Student: The target is a DUF1902 domain-containing protein: MKFNVFLKVNHGAHWVLSSGSPIFESTLFETRPEAINDLEKFVTGMESPTFIDNDNSDSPSPATVIFKQIDSRWHWTLFFSFNGVRSKIAESSEKGFDSLELAKQKAKIFCNSIVDAPILDQFDIAIPGLGFTKSFEHAHNIGDIHPSSKWVK

The starting design is a 67-residue minibinder: STEYYFRKFYEAKSNRDKRYYFIEAAKAYAIAKGYDEKEVNGLNDEGILDKYGKFIYIAYEEWLASQ

Predicted complex (target, then binder):
């Protein structure tokens, strides 16, 4: 799973979350810094998603996973609120899961994979100070990477 | 020159080379359009992408159509 920040002719910039194929595309921003700022807010909000399993709808997080039972199978849908506007980010497969607990486990794995995803430019080159900072925080046991380190270190 | 870097960008095979020639094209284009050369040359790669990257695609597509 990865993010790309794209520059678009006459459209400015946007970011895309993908895993082999596109999962979610952001709105268009006038500038690359605006797209990057929106992506950082998305990743930060995704660190603490709220799981809603029975219409218990108190959600302090912009990230919300909703669980539904359809034909005795459990499904999840991930939503995110961008500046107060909710968007569907992704959903579980049409087959669903045998139990709510399994659906919750799979949703948590999916959300964690988003948070851990590298952030790349349109040439698939890591953008300095983004996904590296998140990876550094999660992998601080790999060794002491200097805060000013470039990807080539 | 801008045209030289557009050709190198078109021909590049790797993502790293494409990124390099895209950034160099953006610098050359910005200077040709009258932006301050000291400011342009003082930006790192991310600064060039942030400030000049978006309009270089318009110039590149116009160049490509003229070939």
């Amino acid at each position: 799973m990865k993010f790309n920040v794209f520059l678009k002719v006459n459209h400015g910039a946007h970011w895309v979350l993908s895993s082999g194929s596109p999962i979610f595309e952001s709105t268009l921003f006038e500038t690359r810094p605006e797209a990057i700022n929106d992506l950082e807010k998305f990743v930060t909000g995704m660190e603490s998603p709220t799981f809603i399993d029975n219409d218990n709808s108190d959600s302090p997080s912009p990230a919300t996973v909703i669980f539904k039972q359809i034909d005795s199978r459990w499904h999840w849908t991930l939503f995110f609120s961008f500046n107060g506007v909710r968007s569907k980010i992704a959903e579980s497969s049409e087959k669903g899961f045998d139990s709510l607990e399994l659906a919750k486990q799979k949703a948590k794995i999916f959300c964690n994979s988003i948070v851990d995803a590298p952030i790349l430019d349109q040439f698939d080159i890591a953008i300095p100070g983004l996904g590296f900072t998140k990876s550094f925080e999660h992998a601080h046991n790999i060794g002491d990477i200097h805060p000013s380190s470039k990807w080539v270190k | 020159s801008t045209e030289y870097y557009f050709r190198k960008f078109y021909e590049a095979k790797s993502n790293r080379d494409k990124r390099y020639y895209f950034i160099e094209a953006a610098k050359a284009y910005a200077i040709a359009k009258g932006y301050d050369e000291k400011e342009v040359n003082g930006l790192n790669d991310e600064g060039i992408l942030d400030k000049y990257g978006k309009f270089i695609y318009i110039a590149y597509e116009e160049w490509l159509a003229s070939q």

Where do they meet?

Tutor: All structures and binding outcomes here come from computation, not measurement. The binder's Phe9, Asn15, Lys18, Arg19 and Phe22, from helices 1 and 2, gather around Phe123 in a target loop. On binder helix 4, Glu46, Leu49 and Asp50 engage target Arg32, while Tyr57 reaches target Leu7 and Val9. This is our initial working design.

Student: What is expected from changing asparagine 15 to tyrosine and arginine 19 to leucine?

Tutor: Binding is likely to be greatly impaired. Asn15 hydrogen-bonds to the backbone of target Phe123, and Arg19 forms a salt bridge with target Asp121 while lying against Phe123 and Ile125. The variant cannot be placed reliably. Leucine cannot supply the charge, but either replacement could be responsible.

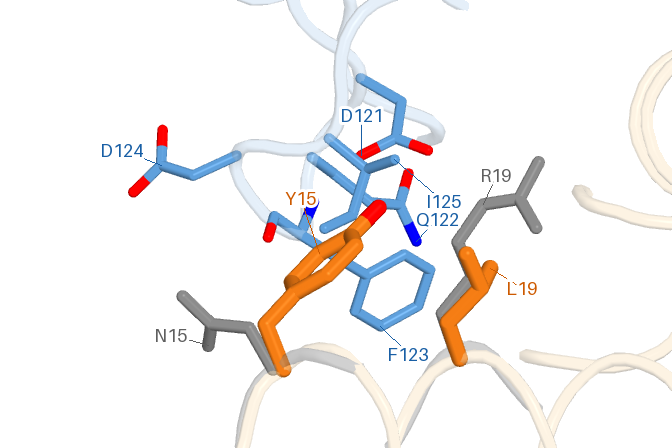
Asparagine 15 to tyrosine and arginine 19 to leucine, with old side chains gray, new ones orange, and target Asp121 through Ile125 blue. Here and below, any dashes link polar atoms that lie close in one sampled model; the text follows the consensus of the predictions, so the two can differ.

Student: Following glutamate 61 to tyrosine, how does the binder compare with the working design?

Tutor: It is predicted to bind far worse. Glu61, on helix 4, only grazes target Val9, yet the variant has no dependable bound arrangement. That faint contact does not explain so large a loss.

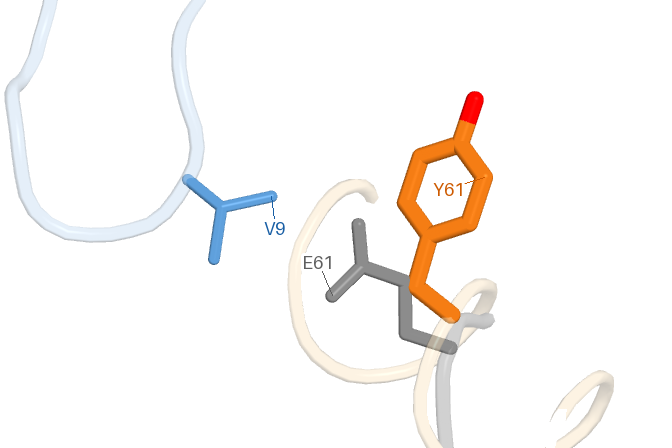
Glutamate 61 to tyrosine, overlaid on the earlier pose beside target Val9.

Student: Is tyrosine 57 to leucine expected to increase affinity?

Tutor: Yes, an increase is expected. Tyr57 rests against target Leu7 and Val9 and hydrogen-bonds to Gln122. Leucine gives up that bond, keeps both nonpolar contacts and adds target Lys8, so a smaller hydrophobic side chain seems to fit this patch better. Leu57 enters the working design.

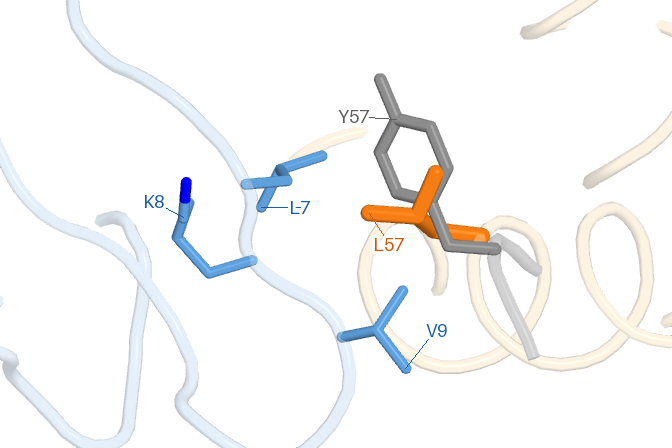
Tyrosine 57 to leucine, with target Leu7, Lys8 and Val9.

Student: What is the outlook for arginine 19 to tyrosine?

Tutor: Binding is likely to be much weaker, and no convincing complex emerges. A tyrosine ring could in principle cover target Phe123 and Ile125, but it cannot form the salt bridge to Asp121. This trial shows that position 19 is sensitive by itself.

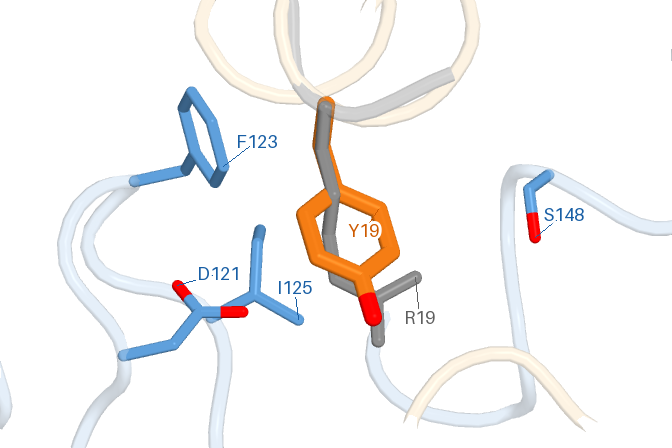
Arginine 19 to tyrosine, overlaid on the earlier pose near target Asp121, Phe123 and Ile125.

Student: How does the binder compare after tyrosine 20 to arginine and aspartate 50 to leucine?

Tutor: It is predicted to bind far worse, with its placement uncertain. Tyr20, on helix 2, has no lasting target contact, whereas Asp50 forms a salt bridge with target Arg32 and touches Pro33. Losing that pairing is a plausible cause, though the trial does not separate the replacements.

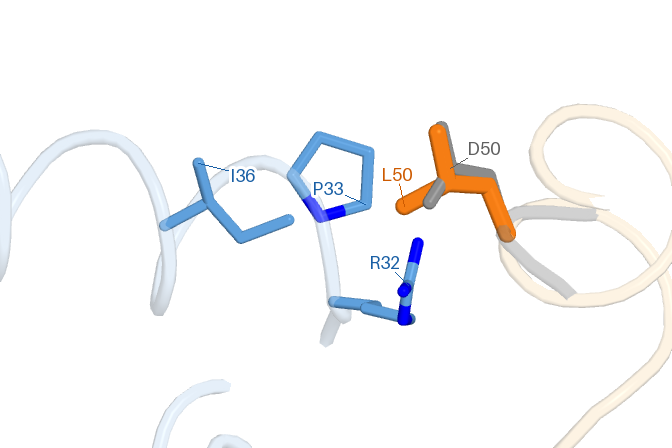
Aspartate 50 to leucine, overlaid on the earlier pose near target Arg32, Pro33 and Ile36.

Student: Should lysine 18 to phenylalanine with arginine 19 to aspartate raise affinity?

Tutor: No, a large decrease is expected. Both original side chains lie against target Phe123, and the variant finds no clear position. Aspartate would bring negative charge toward target Asp121, perhaps turning attraction into repulsion. The share due to Phe18 is unknown.

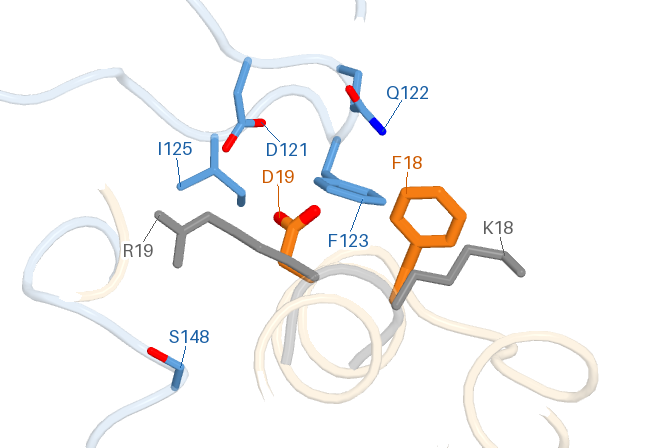
Lysine 18 to phenylalanine and arginine 19 to aspartate, overlaid on the earlier pose near target Asp121, Phe123 and Ile125.

Student: What outcome is expected for lysine 54 to asparagine?

Tutor: Binding is likely improved. In the working design, Lys54 on helix 4 leans against target Gly12. Asparagine hydrogen-bonds to the backbone of target Lys8 and Gly12 and contacts His11. Its short amide can both donate and accept hydrogen bonds, which probably suits this loop. Binder Phe22 loses contact with target Leu7, but Asn54 is carried forward alongside Leu57.

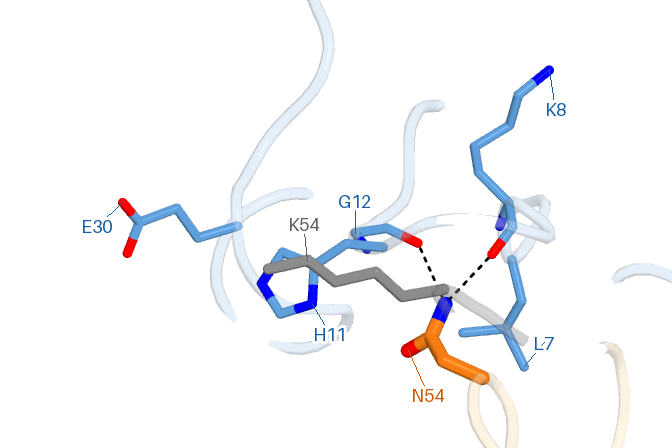
Lysine 54 to asparagine, with target Lys8, His11 and Gly12.

Student: Following leucine 49 to alanine, how does binding compare?

Tutor: It is predicted to be worse. Alanine still touches target Arg32, as leucine does, but the binder shifts on the target. Leucine's greater bulk may help seat helix 4 against the arginine's long side chain.

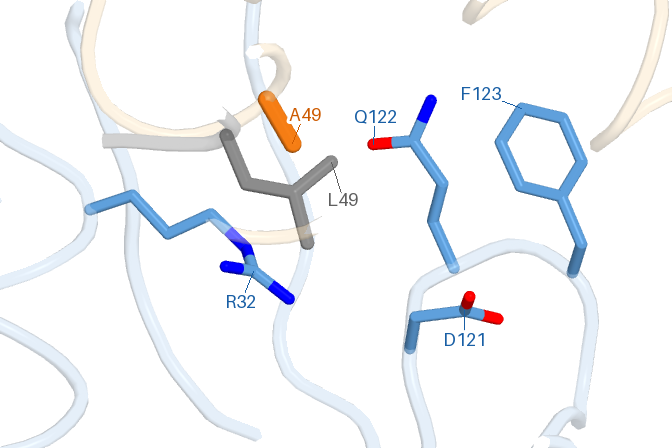
Leucine 49 to alanine, with target Arg32 and Asp121 through Phe123.

Student: Is arginine 19 to phenylalanine expected to increase affinity?

Tutor: No, a steep drop is expected, and the binder's position becomes unresolved. Phenylalanine offers a nonpolar surface for target Phe123 and Ile125 but no charge for Asp121. As with tyrosine, a ring appears to be no substitute for arginine's reach and charge.

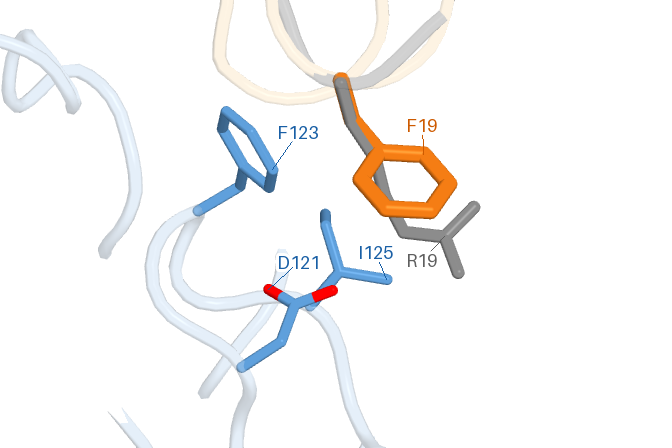
Arginine 19 to phenylalanine, overlaid on the earlier pose near target Asp121, Phe123 and Ile125.

Student: What should we expect from phenylalanine 22 to tyrosine?

Tutor: Binding is likely impaired. Both rings sit against target Phe123, so the contacts do not explain the difference. One possibility is that the added hydroxyl is partly buried without a hydrogen-bond partner.

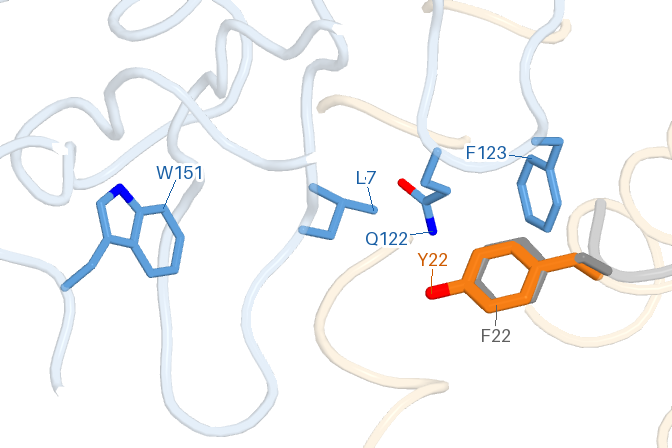
Phenylalanine 22 to tyrosine, with target Leu7, Gln122, Phe123 and Trp151.

Student: How does the binder fare after aspartate 50 to arginine?

Tutor: It is predicted to bind far worse, with no trustworthy model of the complex. The acid that pairs with target Arg32 becomes a longer, positive side chain that would probably repel it. Together with the earlier trial containing Leu50, this suggests that the negative charge matters.

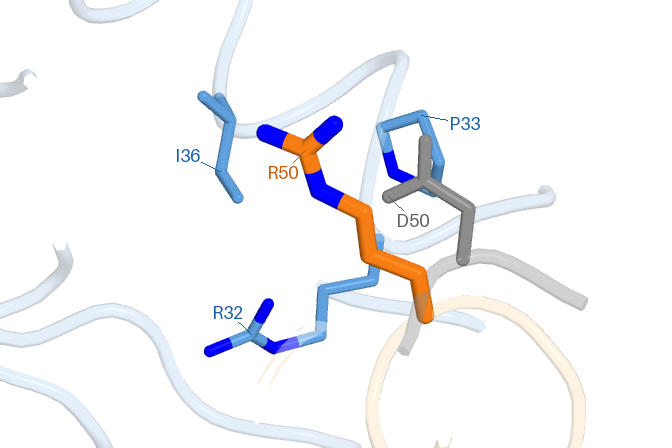
Aspartate 50 to arginine, with target Arg32, Pro33 and Ile36.

Student: Would leucine 57 to aspartate increase affinity?

Tutor: No, a decrease is expected. Leucine contacts target Leu7, Lys8 and Val9, while aspartate keeps only Val9. Binder Phe22 regains target Leu7 without making up the loss. A short, charged side chain seems poorly suited to this largely nonpolar patch.

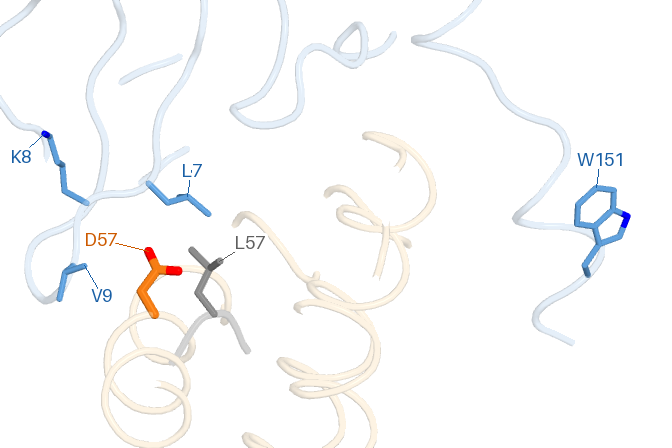
Leucine 57 to aspartate, with target Leu7, Lys8 and Val9.

Student: What is the expected outcome of alanine 12 to proline?

Tutor: Binding is likely comparable. This position lies in a binder loop, and neither residue keeps a steady hold on the target. The loop apparently tolerates proline's rigidity without benefiting, so the working design retains Ala12.

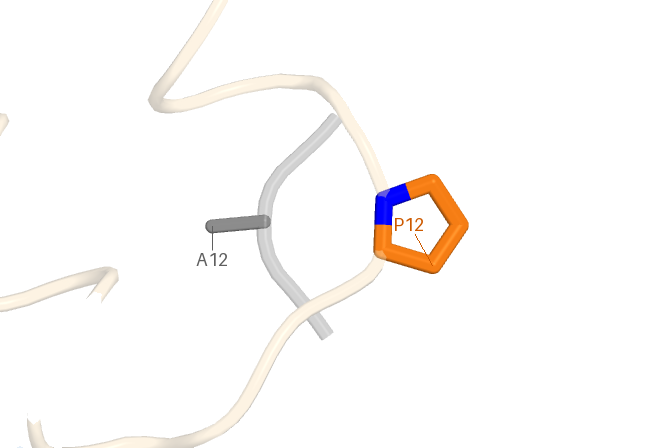
Alanine 12 to proline, with no target residue near enough to be drawn.

Student: Following isoleucine 56 to glycine and isoleucine 58 to lysine, how does the binder compare?

Tutor: It is predicted to bind better, and both helix 4 replacements join the working design. Position 56 has no consistent target contact before or after. Ile58 rests on target Val9, whereas Lys58 only brushes Val9 and Asn10. These contacts do not account for the gain, and neither replacement can be credited alone.

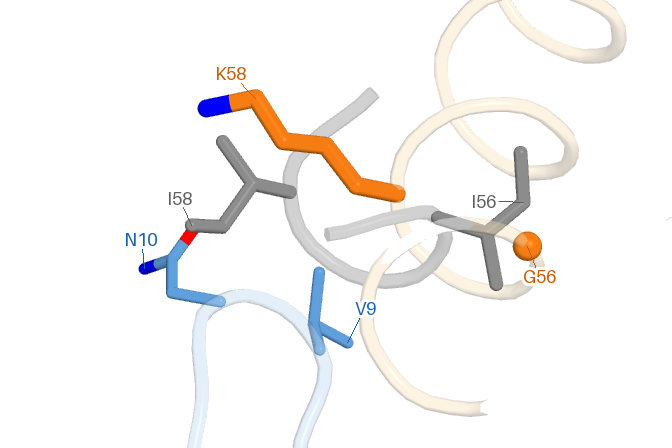
Isoleucine 56 to glycine and isoleucine 58 to lysine, with target Val9 and Asn10.

Student: Is asparagine 54 to tyrosine expected to raise affinity?

Tutor: No, it is expected to fall. The hydrogen bonds to the target backbone move from Lys8 and Gly12 to Val9 and Asn10, and tyrosine lies against those two residues instead of His11. Binder Phe22 also regains target Leu7. New contacts need not be better ones: the compact amide seems to match this loop more closely than tyrosine or lysine.

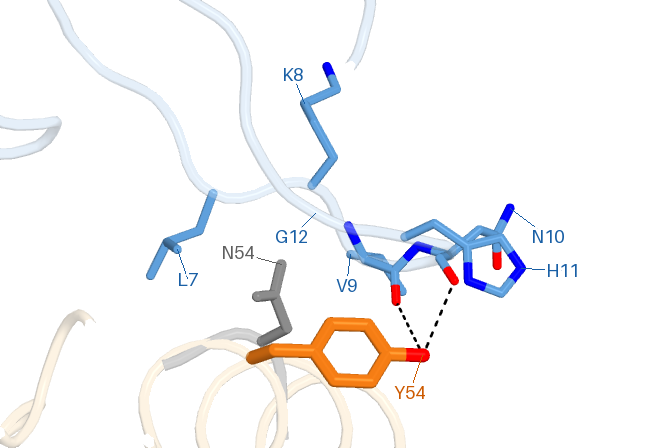
Asparagine 54 to tyrosine, with target Leu7 through Gly12.

Student: What is predicted for leucine 49 to glutamate?

Tutor: Binding is likely impaired. Glutamate keeps the contact with target Arg32 and adds a salt bridge to it, but also sits near the negative target Asp121. Elsewhere, binder Glu46 is no longer close to that aspartate, and binder Phe22 touches target Leu7 again. Repulsion, or the cost of burying a charge, may outweigh the new bridge.

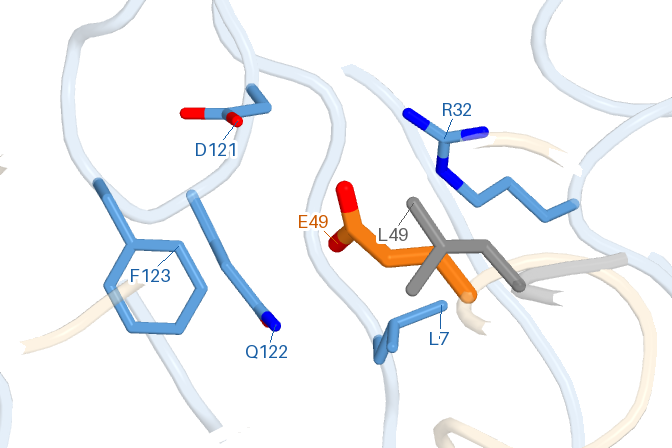
Leucine 49 to glutamate, with target Leu7, Arg32 and Asp121.

Student: Which design ranks highest overall?

Tutor: The one combining tyrosine 57 to leucine, lysine 54 to asparagine, isoleucine 56 to glycine and isoleucine 58 to lysine: STEYYFRKFYEAKSNRDKRYYFIEAAKAYAIAKGYDEKEVNGLNDEGILDKYGNFGLKAYEEWLASQ

It is predicted to bind far better than the start, and its interface is modelled with confidence.

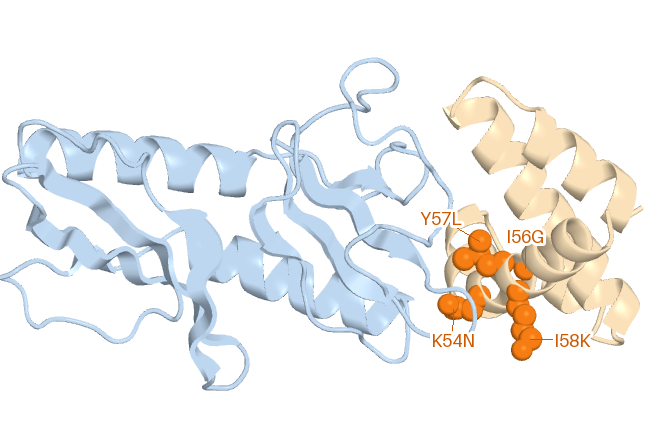
The whole final complex, with the target pale blue, the binder pale orange and side chains that differ from the start as orange spheres.

Student: What does this target want from a binder?

Tutor: The predictions favor two charge pairs: binder Arg19 with target Asp121, and binder Asp50, accompanied by Glu46, with target Arg32. They favor nonpolar side chains nearby, with Phe22 against target Phe123 and Leu49 against target Arg32. Further along helix 4, they prefer a small amide at 54 for the target's loop backbone and leucine at 57 for target Leu7 and Val9. Gly56 and Lys58 are supported only as a pair.

The largest predicted losses come with giving up the charge at 19 or 50, or placing tyrosine at 61. The predictions also disfavor tyrosine at 22 or 54, alanine at 49, and an acid at 49 or 57, even where that acid gains a salt bridge.